# Redesigning a nanobody against a DUF6884 protein

The target is the DUF6884 domain-containing protein from Ahniella affigens.

Target sequence: MHHGFPPAKDGQGPIASRKHADGDSVSVRGSIDGILPATVRPPVAQPASFQRTESNMTKIALVSCAKSQHTQPIAAKDLYTSALFRASRRFAERFADDWYILSAAYGLLHPDQVVAPYERPLNTLTRSERQTWVDEMIEQSRATLPLASEVIVLASTHYAEGLVTWLTERGHNVILPLGTLRIGQRIQWLRQQAQPNQDQ

Starting nanobody, numbered sequentially along the chain: EVQLAESGGGLVEPGGSLRLSCAASGRNFSRYNLGWGRQAPGKQRELVATIMPLGGTAYVDSVKGRFTISRDNAKNTVYLQMNSLKPEDTAVYYCNAWLNKPREPPYESWGQGTQVTVSS

A model of the two together, with the target as the first chain:
């Protein structure tokens, strides 16, 4: 059972808003247990390979949507066509038990759900609209994600900070493996994780 | 589970307006993601507007600025206000609802559709 709604669930959580590593931001920092490189400080060096936990926890990946999209309705996992999204998908499929897409239009989106292309760039939202979107992701995550799961977040921390704070307060072990890597470095790192023995 | 019934379709001249309504029956309306899709002759159905439980909206480029989706949770109703209609908007319009389920594909429902024809 998660702790119920924290008093500040509408995006004003107990942890100050911090820059995210996705796209140019640094990681969220705080007293949050289990978040690998959860600091808002300058990034630490990214490990050469993703460190799998030996935990029996269910592993869930959350993957940002992308602006680049297939032109016809299709399963959500195939809708988003950017190199970053495709690399994130392969990582999620290899390292998580289940994964979901954080969709600007469809909310917390199951990868097999058939959806249509759309246009709603997250970077054009006002502060209020962005907060509402974060609250949407929290509400749908509360209903969907198992308690005590490990959550791997492959999303811009700028847009995901409130969700990460909430997940941590709910008791999830939150992992931000991309840290402060720039977009090209994120793609390369993700591809390297899929290569060694499986994604040929 | 939710059942959806559309109304408000019809014939309209180019530049005109229509408002579609979709009445939902069943439980948990306020938890659903809602949308409007359309299907033109010979084409696949495409979702053109969506609205999430807390009011976030999104639109495909071809209708952005002309169509507005809204919801009234007290009336279990979702609306599509369509302005500046064009002949290419001619289609059957369908109401859609979906809800995530833990570790399963989401529940999804579609209405029966309402015809919109934009013609001089």
């Amino acid at each position: 059972m998660h702790h119920g709604f924290p008093p500040a669930k509408d995006g004003q959580g107990p942890i100050a808003s911090r820059k995210h590593a996705d796209g140019d931001s640094v990681s969220v920092r705080g007293s949050i247990d289990g978040i690998l490189p959860a600091t808002v400080r300058p990034p630490v060096a990214q490990p050469a390979s993703f460190q799998r936990t030996e935990s029996n926890m269910t592993k869930i990946a959350l993957v940002s949507c992308a602006k680049s999209q297939h032109t016809q309705p299709i399963a959500a996992k195939d809708l988003y066509t950017s190199a970053l999204f495709r690399a994130s998908r392969r990582f999620a499929e290899r390292f998580a038990d289940d994964w979901y897409i954080l969709s600007a239009a469809y909310g917390l989106l199951h990868p097999d759900q058939v959806v249509a292309p759309y246009e709603r760039p997250l970077n054009t939202l006002t502060r209020s609209e962005r907060q509402t979107w974060v609250d949407e992701m929290i509400e749908q995550s509360r209903a969907t994600l198992p308690l005590a799961s490990e959550v791997i977040v492959l999303a811009s921390t700028h847009y995901a900070e409130g969700l990460v704070t909430w997940l941590t307060e709910r008791g999830h072990n939150v992992i931000l493996p991309l840290g402060t890597l720039r977009i090209g470095q994120r793609i390369q790192w993700l591809r390297q994780q899929a290569q060694p023995n499986q994604d040929q | 589970e939710v059942q959806l019934a559309e109304s408000g379709g019809g014939l309209v001249e180019p530049g005109g307006s229509l408002r579609l309504s979709c009445a939902a029956s069943g439980r948990n309306f306020s938890r659903y993601n809602l949308g409007w899709g359309r299907q033109a002759p010979g084409k696949q159905r495409e979702l053109v507007a969506t609205i999430m439980p807390l009011g976030g909206t999104a639109y495909v480029d071809s209708v952005k600025g002309r169509f507005t989706i809204s919801r009234d949770n007290a009336k279990n109703t979702v609306y599509l206000q369509m302005n500046s209609l064009k002949p290419e908007d001619t289609a059957v319009y369908y109401c859609n609802a979906w809800l995530n389920k833990p570790r399963e594909p989401p529940y999804e429902s579609w209405g029966q559709g309402t015809q919109v024809t934009v013609s001089s």

Every structure and binding outcome here is computed, and none has been measured.

## L54F, G55S and N100D

The first variant combines L54F and G55S in the nanobody's CDR2 loop with N100D in CDR3, and is predicted to impair binding severely. Originally, the backbones of L54 and G55 hydrogen-bond to target E136, while N100 bonds to the backbone of target L108. The variant cannot be placed reliably, so the replacement responsible is unknown.

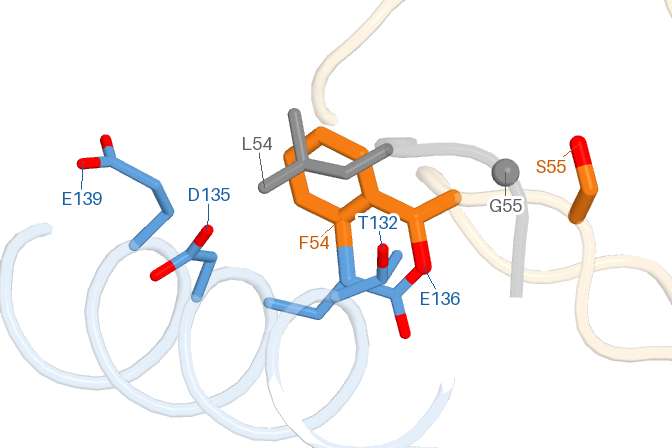
L54F and G55S near target D135, E136 and E139, with old side chains gray, new ones orange and target residues blue. Dashes in these pictures mark polar contacts in a single prediction; the text counts only contacts that most of the models share.

## L54F, Y59S and P102T

Combining L54F with Y59S in CDR2 and P102T in CDR3 is predicted to impair binding greatly. The nanobody shifts, and F54 lies against target W133 and E136 where leucine met D135 and E136. T102 gains a backbone hydrogen bond to target Y100, but position 59 loses its backbone pairing with target E119, and binder N33 its bond to target Q140.

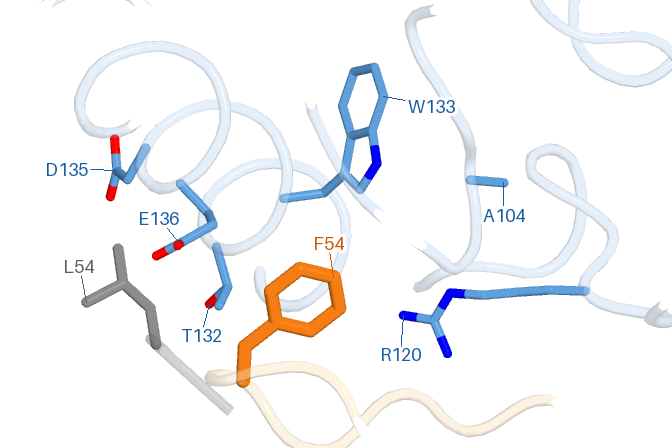
L54F beside target W133, D135 and E136.

## N33V and N100Y

N33V in CDR1, together with N100Y, is predicted to impair binding sharply. The two asparagines hydrogen-bond to target Q140 and the L108 backbone, respectively. Valine has no polar side chain and tyrosine is much bulkier, so either could be at fault, but there is no dependable pose to check.

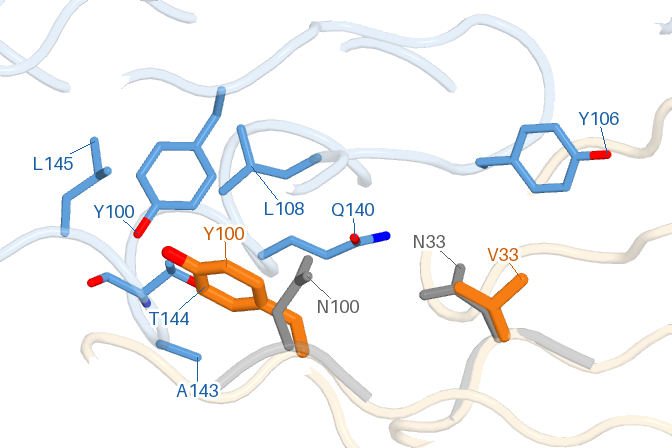
N33V and N100Y overlaid on the earlier pose, near target Y100, L108 and Q140.

## T57F, Y59W and R103K

This variant carries T57F and Y59W in CDR2 and R103K in CDR3, and is predicted to impair binding. As the pose moves, binder positions 56, 57 and 59 lose backbone hydrogen bonds to target E136, R120 and E119. K103, like the arginine before it, only grazes the target. The larger rings may be displacing CDR2.

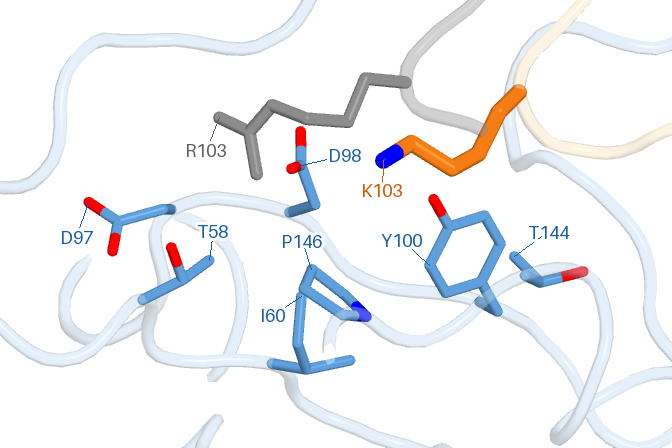
R103K among target D98, Y100, T144 and P146.

## N33D and R103Y

Together, N33D and R103Y are predicted to impair binding heavily. The first puts a negative charge where a neutral amide bonded to target Q140, and the second removes a positive charge near target D98. Either could hurt, though the modelled complex is too uncertain to say how.

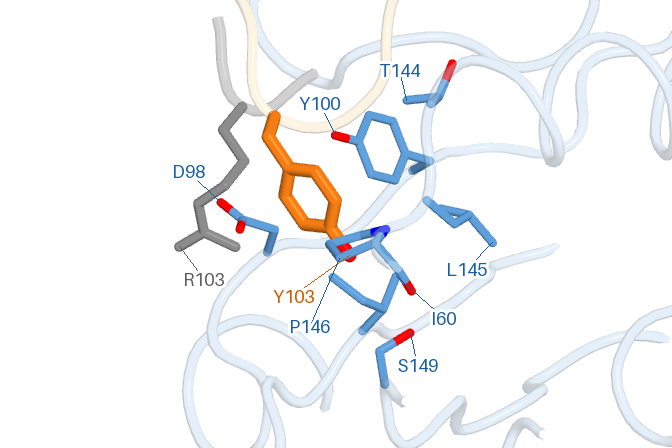
R103Y superimposed on the earlier pose, near target D98, Y100 and P146.

## T57S and Y59F

The pair T57S and Y59F is predicted to improve binding, and this variant becomes the working design. Serine drops a methyl group and phenylalanine a hydroxyl, yet both keep their backbone hydrogen bonds, to target R120 and E119 respectively. Between them, binder A58 gains contact with target Y118. Modest trimming may let this stretch settle where the earlier enlargements did not.

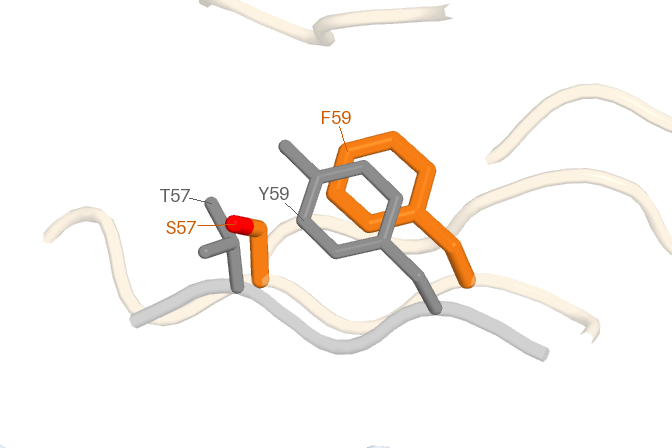
T57S and Y59F, with no target residue close enough to draw.

## P53W

On its own, P53W in CDR2 is predicted to impair binding greatly. Proline only brushed target E136 and Q140, whereas tryptophan rests against E139 and Q140. However, the nanobody moves, breaking the hydrogen bonds from binder N33 to target Q140 and from binder T50 to target A105. The new packing apparently costs more than it gains.

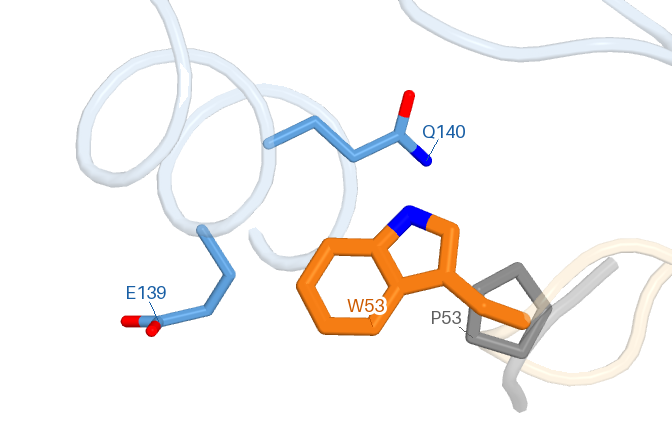
P53W beside target E139 and Q140, with the old binder overlaid on the new pose.

## L54Q

The single replacement L54Q is predicted to impair binding severely. Glutamine keeps the contacts with target E136 but loses leucine's packing against D135. Further along, binder S57 and F59 lose their bonds to target R120 and E119. A nonpolar side chain lying on this target helix may steady the whole loop.

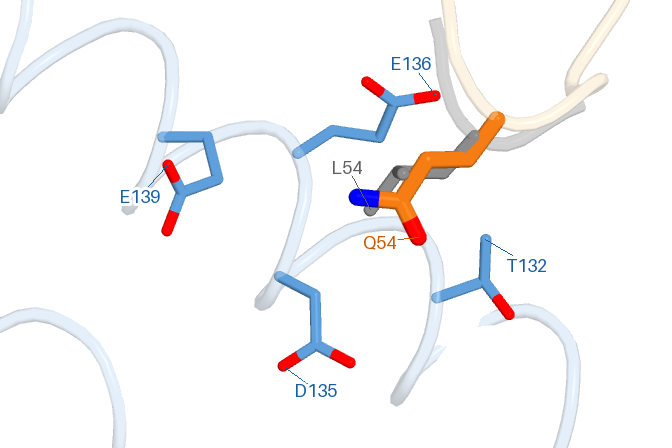
L54Q next to target D135, E136 and E139.

## G56R

G56R, also in CDR2, is predicted to improve binding and joins the working design. Glycine offered only a backbone hydrogen bond to target E136. Arginine keeps it, stretches across target L125, W133 and E136, and bonds to the E129 backbone. Filling this space with a long, polar-tipped side chain seems to outweigh the contacts its neighbours lose with target Y118 and R120.

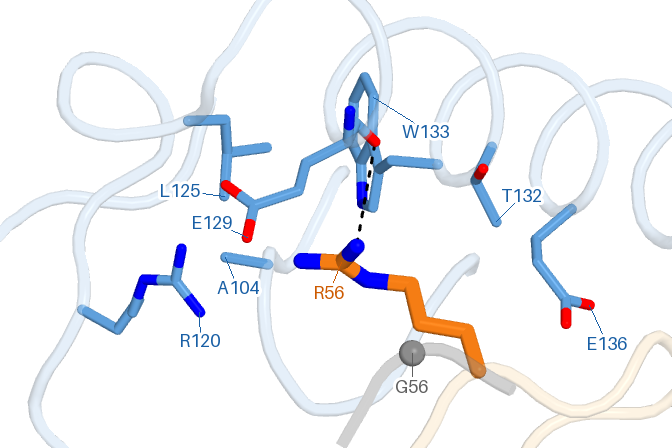
G56R among target L125, E129, W133 and E136.

## A58L and P102K

Adding A58L in CDR2 and P102K in CDR3 is predicted to impair binding sharply. Leucine finds no partner beyond target A105, which alanine already touched, and lysine gives up proline's packing against target T144. The pose shifts, and binder M52 and P53 lose contacts too. The two replacements' effects cannot be separated.

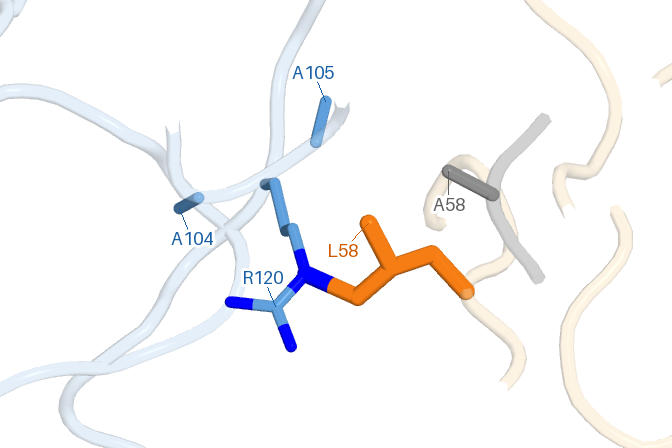
A58L near target A104, A105 and R120.

## N33T, R103H and E108H

A variant with N33T plus the CDR3 replacements R103H and E108H is predicted to impair binding. Threonine loses the hydrogen bond to target Q140. H103 touches target T58 and P146 but forfeits the salt bridge that arginine now makes with target D98. Binder position 108 had little contact to lose, so the two missing polar links are the likelier cause.

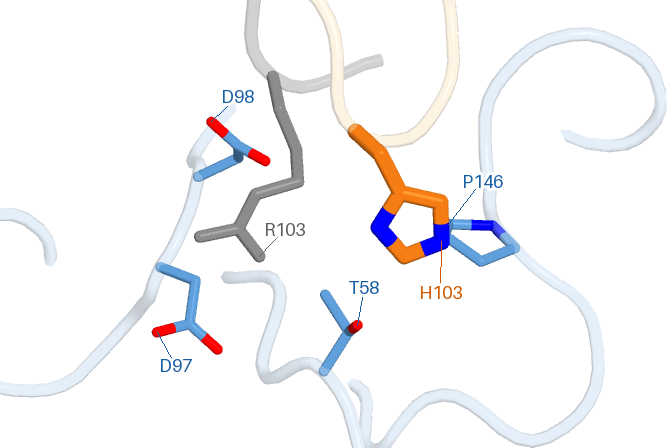
R103H beside target T58, D97, D98 and P146.

## P53M, N100R and R103K

Made together, P53M, N100R and R103K are predicted to impair binding greatly. In the working design, P53 touches target Q140, R103 pairs with target D98, and N100 nestles against target Y100 and T144 while bonding to L108. Arginine may be too long for that niche, but no trustworthy pose emerges to confirm it.

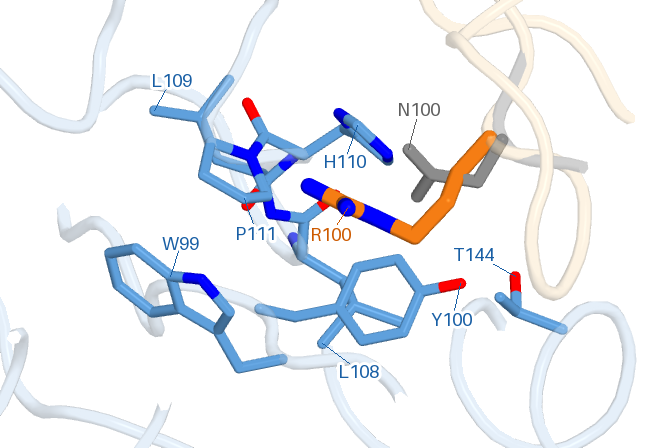
N100R overlaid on the earlier pose, near target Y100, L108 and T144.

## G55H

G55H alone is predicted to impair binding. The backbone hydrogen bond to target E136 survives, so the contacts do not explain the result. Glycine may allow a loop shape that other residues adopt less easily.

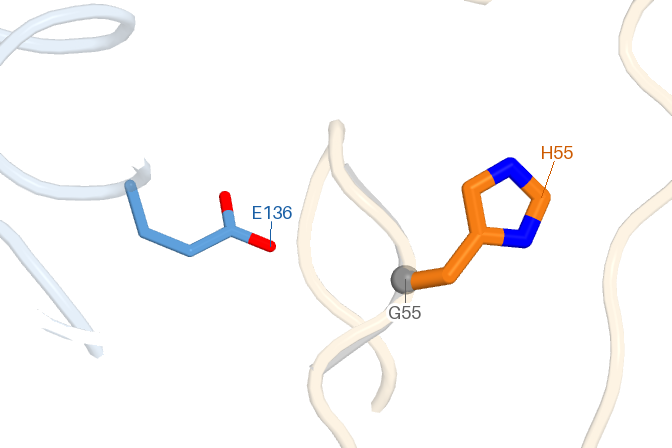
G55H next to target E136.

## A58Q, W98M and E108D

A58Q, with W98M and E108D in CDR3, is predicted to improve binding, and all three enter the working design. In a shifted pose, Q58 keeps alanine's contact with target A105, adds Y106 and hydrogen-bonds to R120. Binder S57 also regains its bond to target R120. M98 retains tryptophan's contact with target Q113 but not Y106, and D108 has no lasting partner. Glutamine's amide, which leucine lacked, plausibly helps, although no variant isolates it.

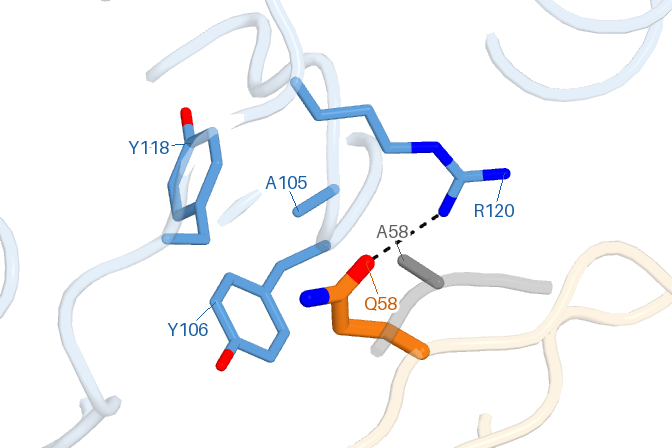
A58Q among target A105, Y106, Y118 and R120.

## R56L

The replacement R56L is predicted to impair binding. Arginine now sits close to the like charge of target R120, but also hydrogen-bonds to the target A104 backbone. Leucine removes both features while packing along the target helix from E129 to E136. The pose shifts, and binder S57 and Q58 lose their bonds to target R120, suggesting that arginine's polar tip helps position the loop.

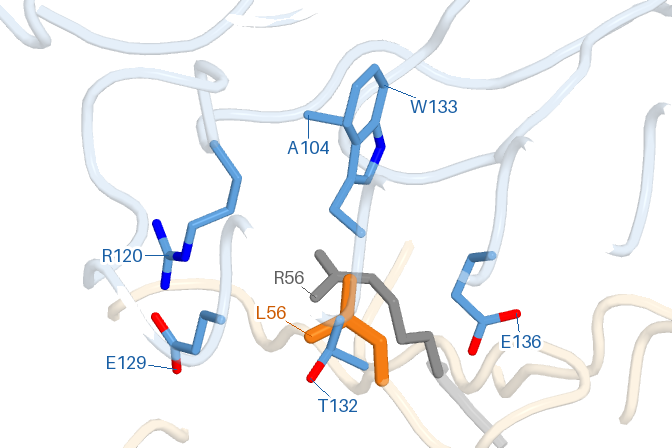
R56L near target A104, R120, W133 and E136.

## R31T, L54Y and N100K

R31T in CDR1, alongside L54Y and N100K, is predicted to impair binding severely. This alters the residues touching target A143, the helix around E136 and the L108 backbone all at once. Without a credible pose, the damage cannot be traced to one site.

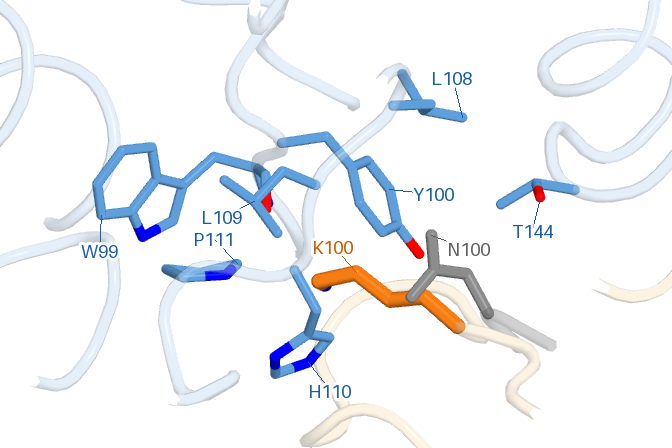
N100K superimposed on the earlier pose, near target Y100, L108 and T144.

## R31T, L99V and R103Y

Joining R31T to the CDR3 replacements L99V and R103Y is predicted to impair binding heavily. L99 only skims target A143, but R103 now touches target T58, forms a salt bridge with D97 and makes a backbone hydrogen bond to D98. Losing its charge is a reasonable suspect, though the variant's placement is unresolved.

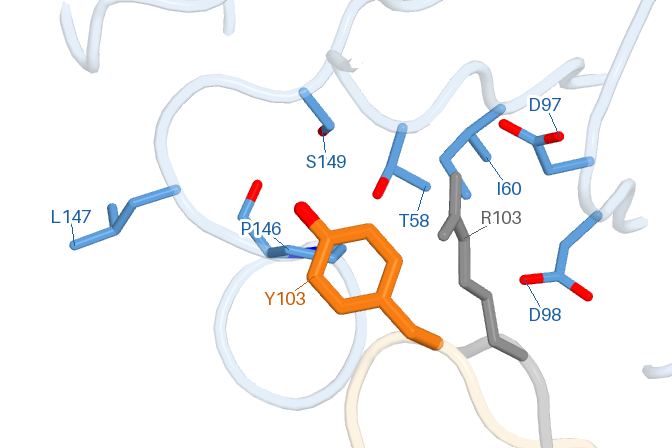
R103Y overlaid on the earlier pose, near target T58, D97 and D98.

## What this target wants from a binder

The best design carries G56R, T57S, A58Q, Y59F, W98M and E108D. Its interface is modelled with confidence, and it is predicted to bind far better than the starting nanobody.

Final sequence: EVQLAESGGGLVEPGGSLRLSCAASGRNFSRYNLGWGRQAPGKQRELVATIMPLGRSQFVDSVKGRFTISRDNAKNTVYLQMNSLKPEDTAVYYCNAMLNKPREPPYDSWGQGTQVTVSS

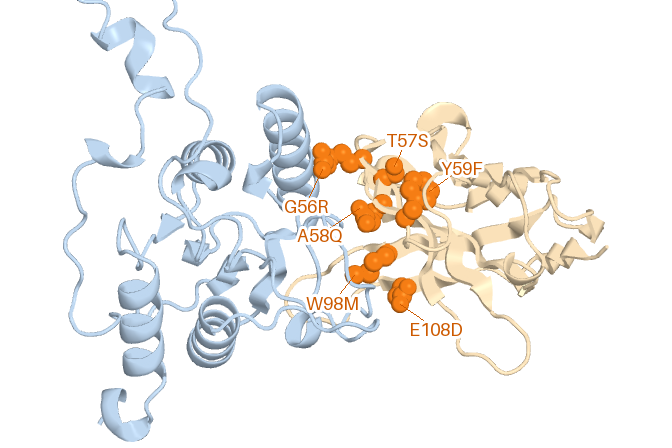
The whole final complex, with the target pale blue, the binder pale orange and side chains that differ from the start as orange spheres.

The predictions favor a CDR2 whose backbone grips target E136 through positions 54 to 56. They prefer compact proline at 53, nonpolar leucine at 54, glycine at 55, and a long, polar-tipped arginine at 56 against target W133, each supported by a single replacement. Small serine at 57 and polar glutamine at 58 engage target R120, though they arrived in combinations, as did F59.

Around that core, the predictions favor keeping neutral amides at binder positions 33 and 100, for target Q140 and the L108 backbone, and arginine at 103, for target D97 and D98. Every variant altering these fares worse, but always with other replacements present.

The computed results argue against large rings at binder positions 53 to 55, and against trading established hydrogen bonds for extra packing.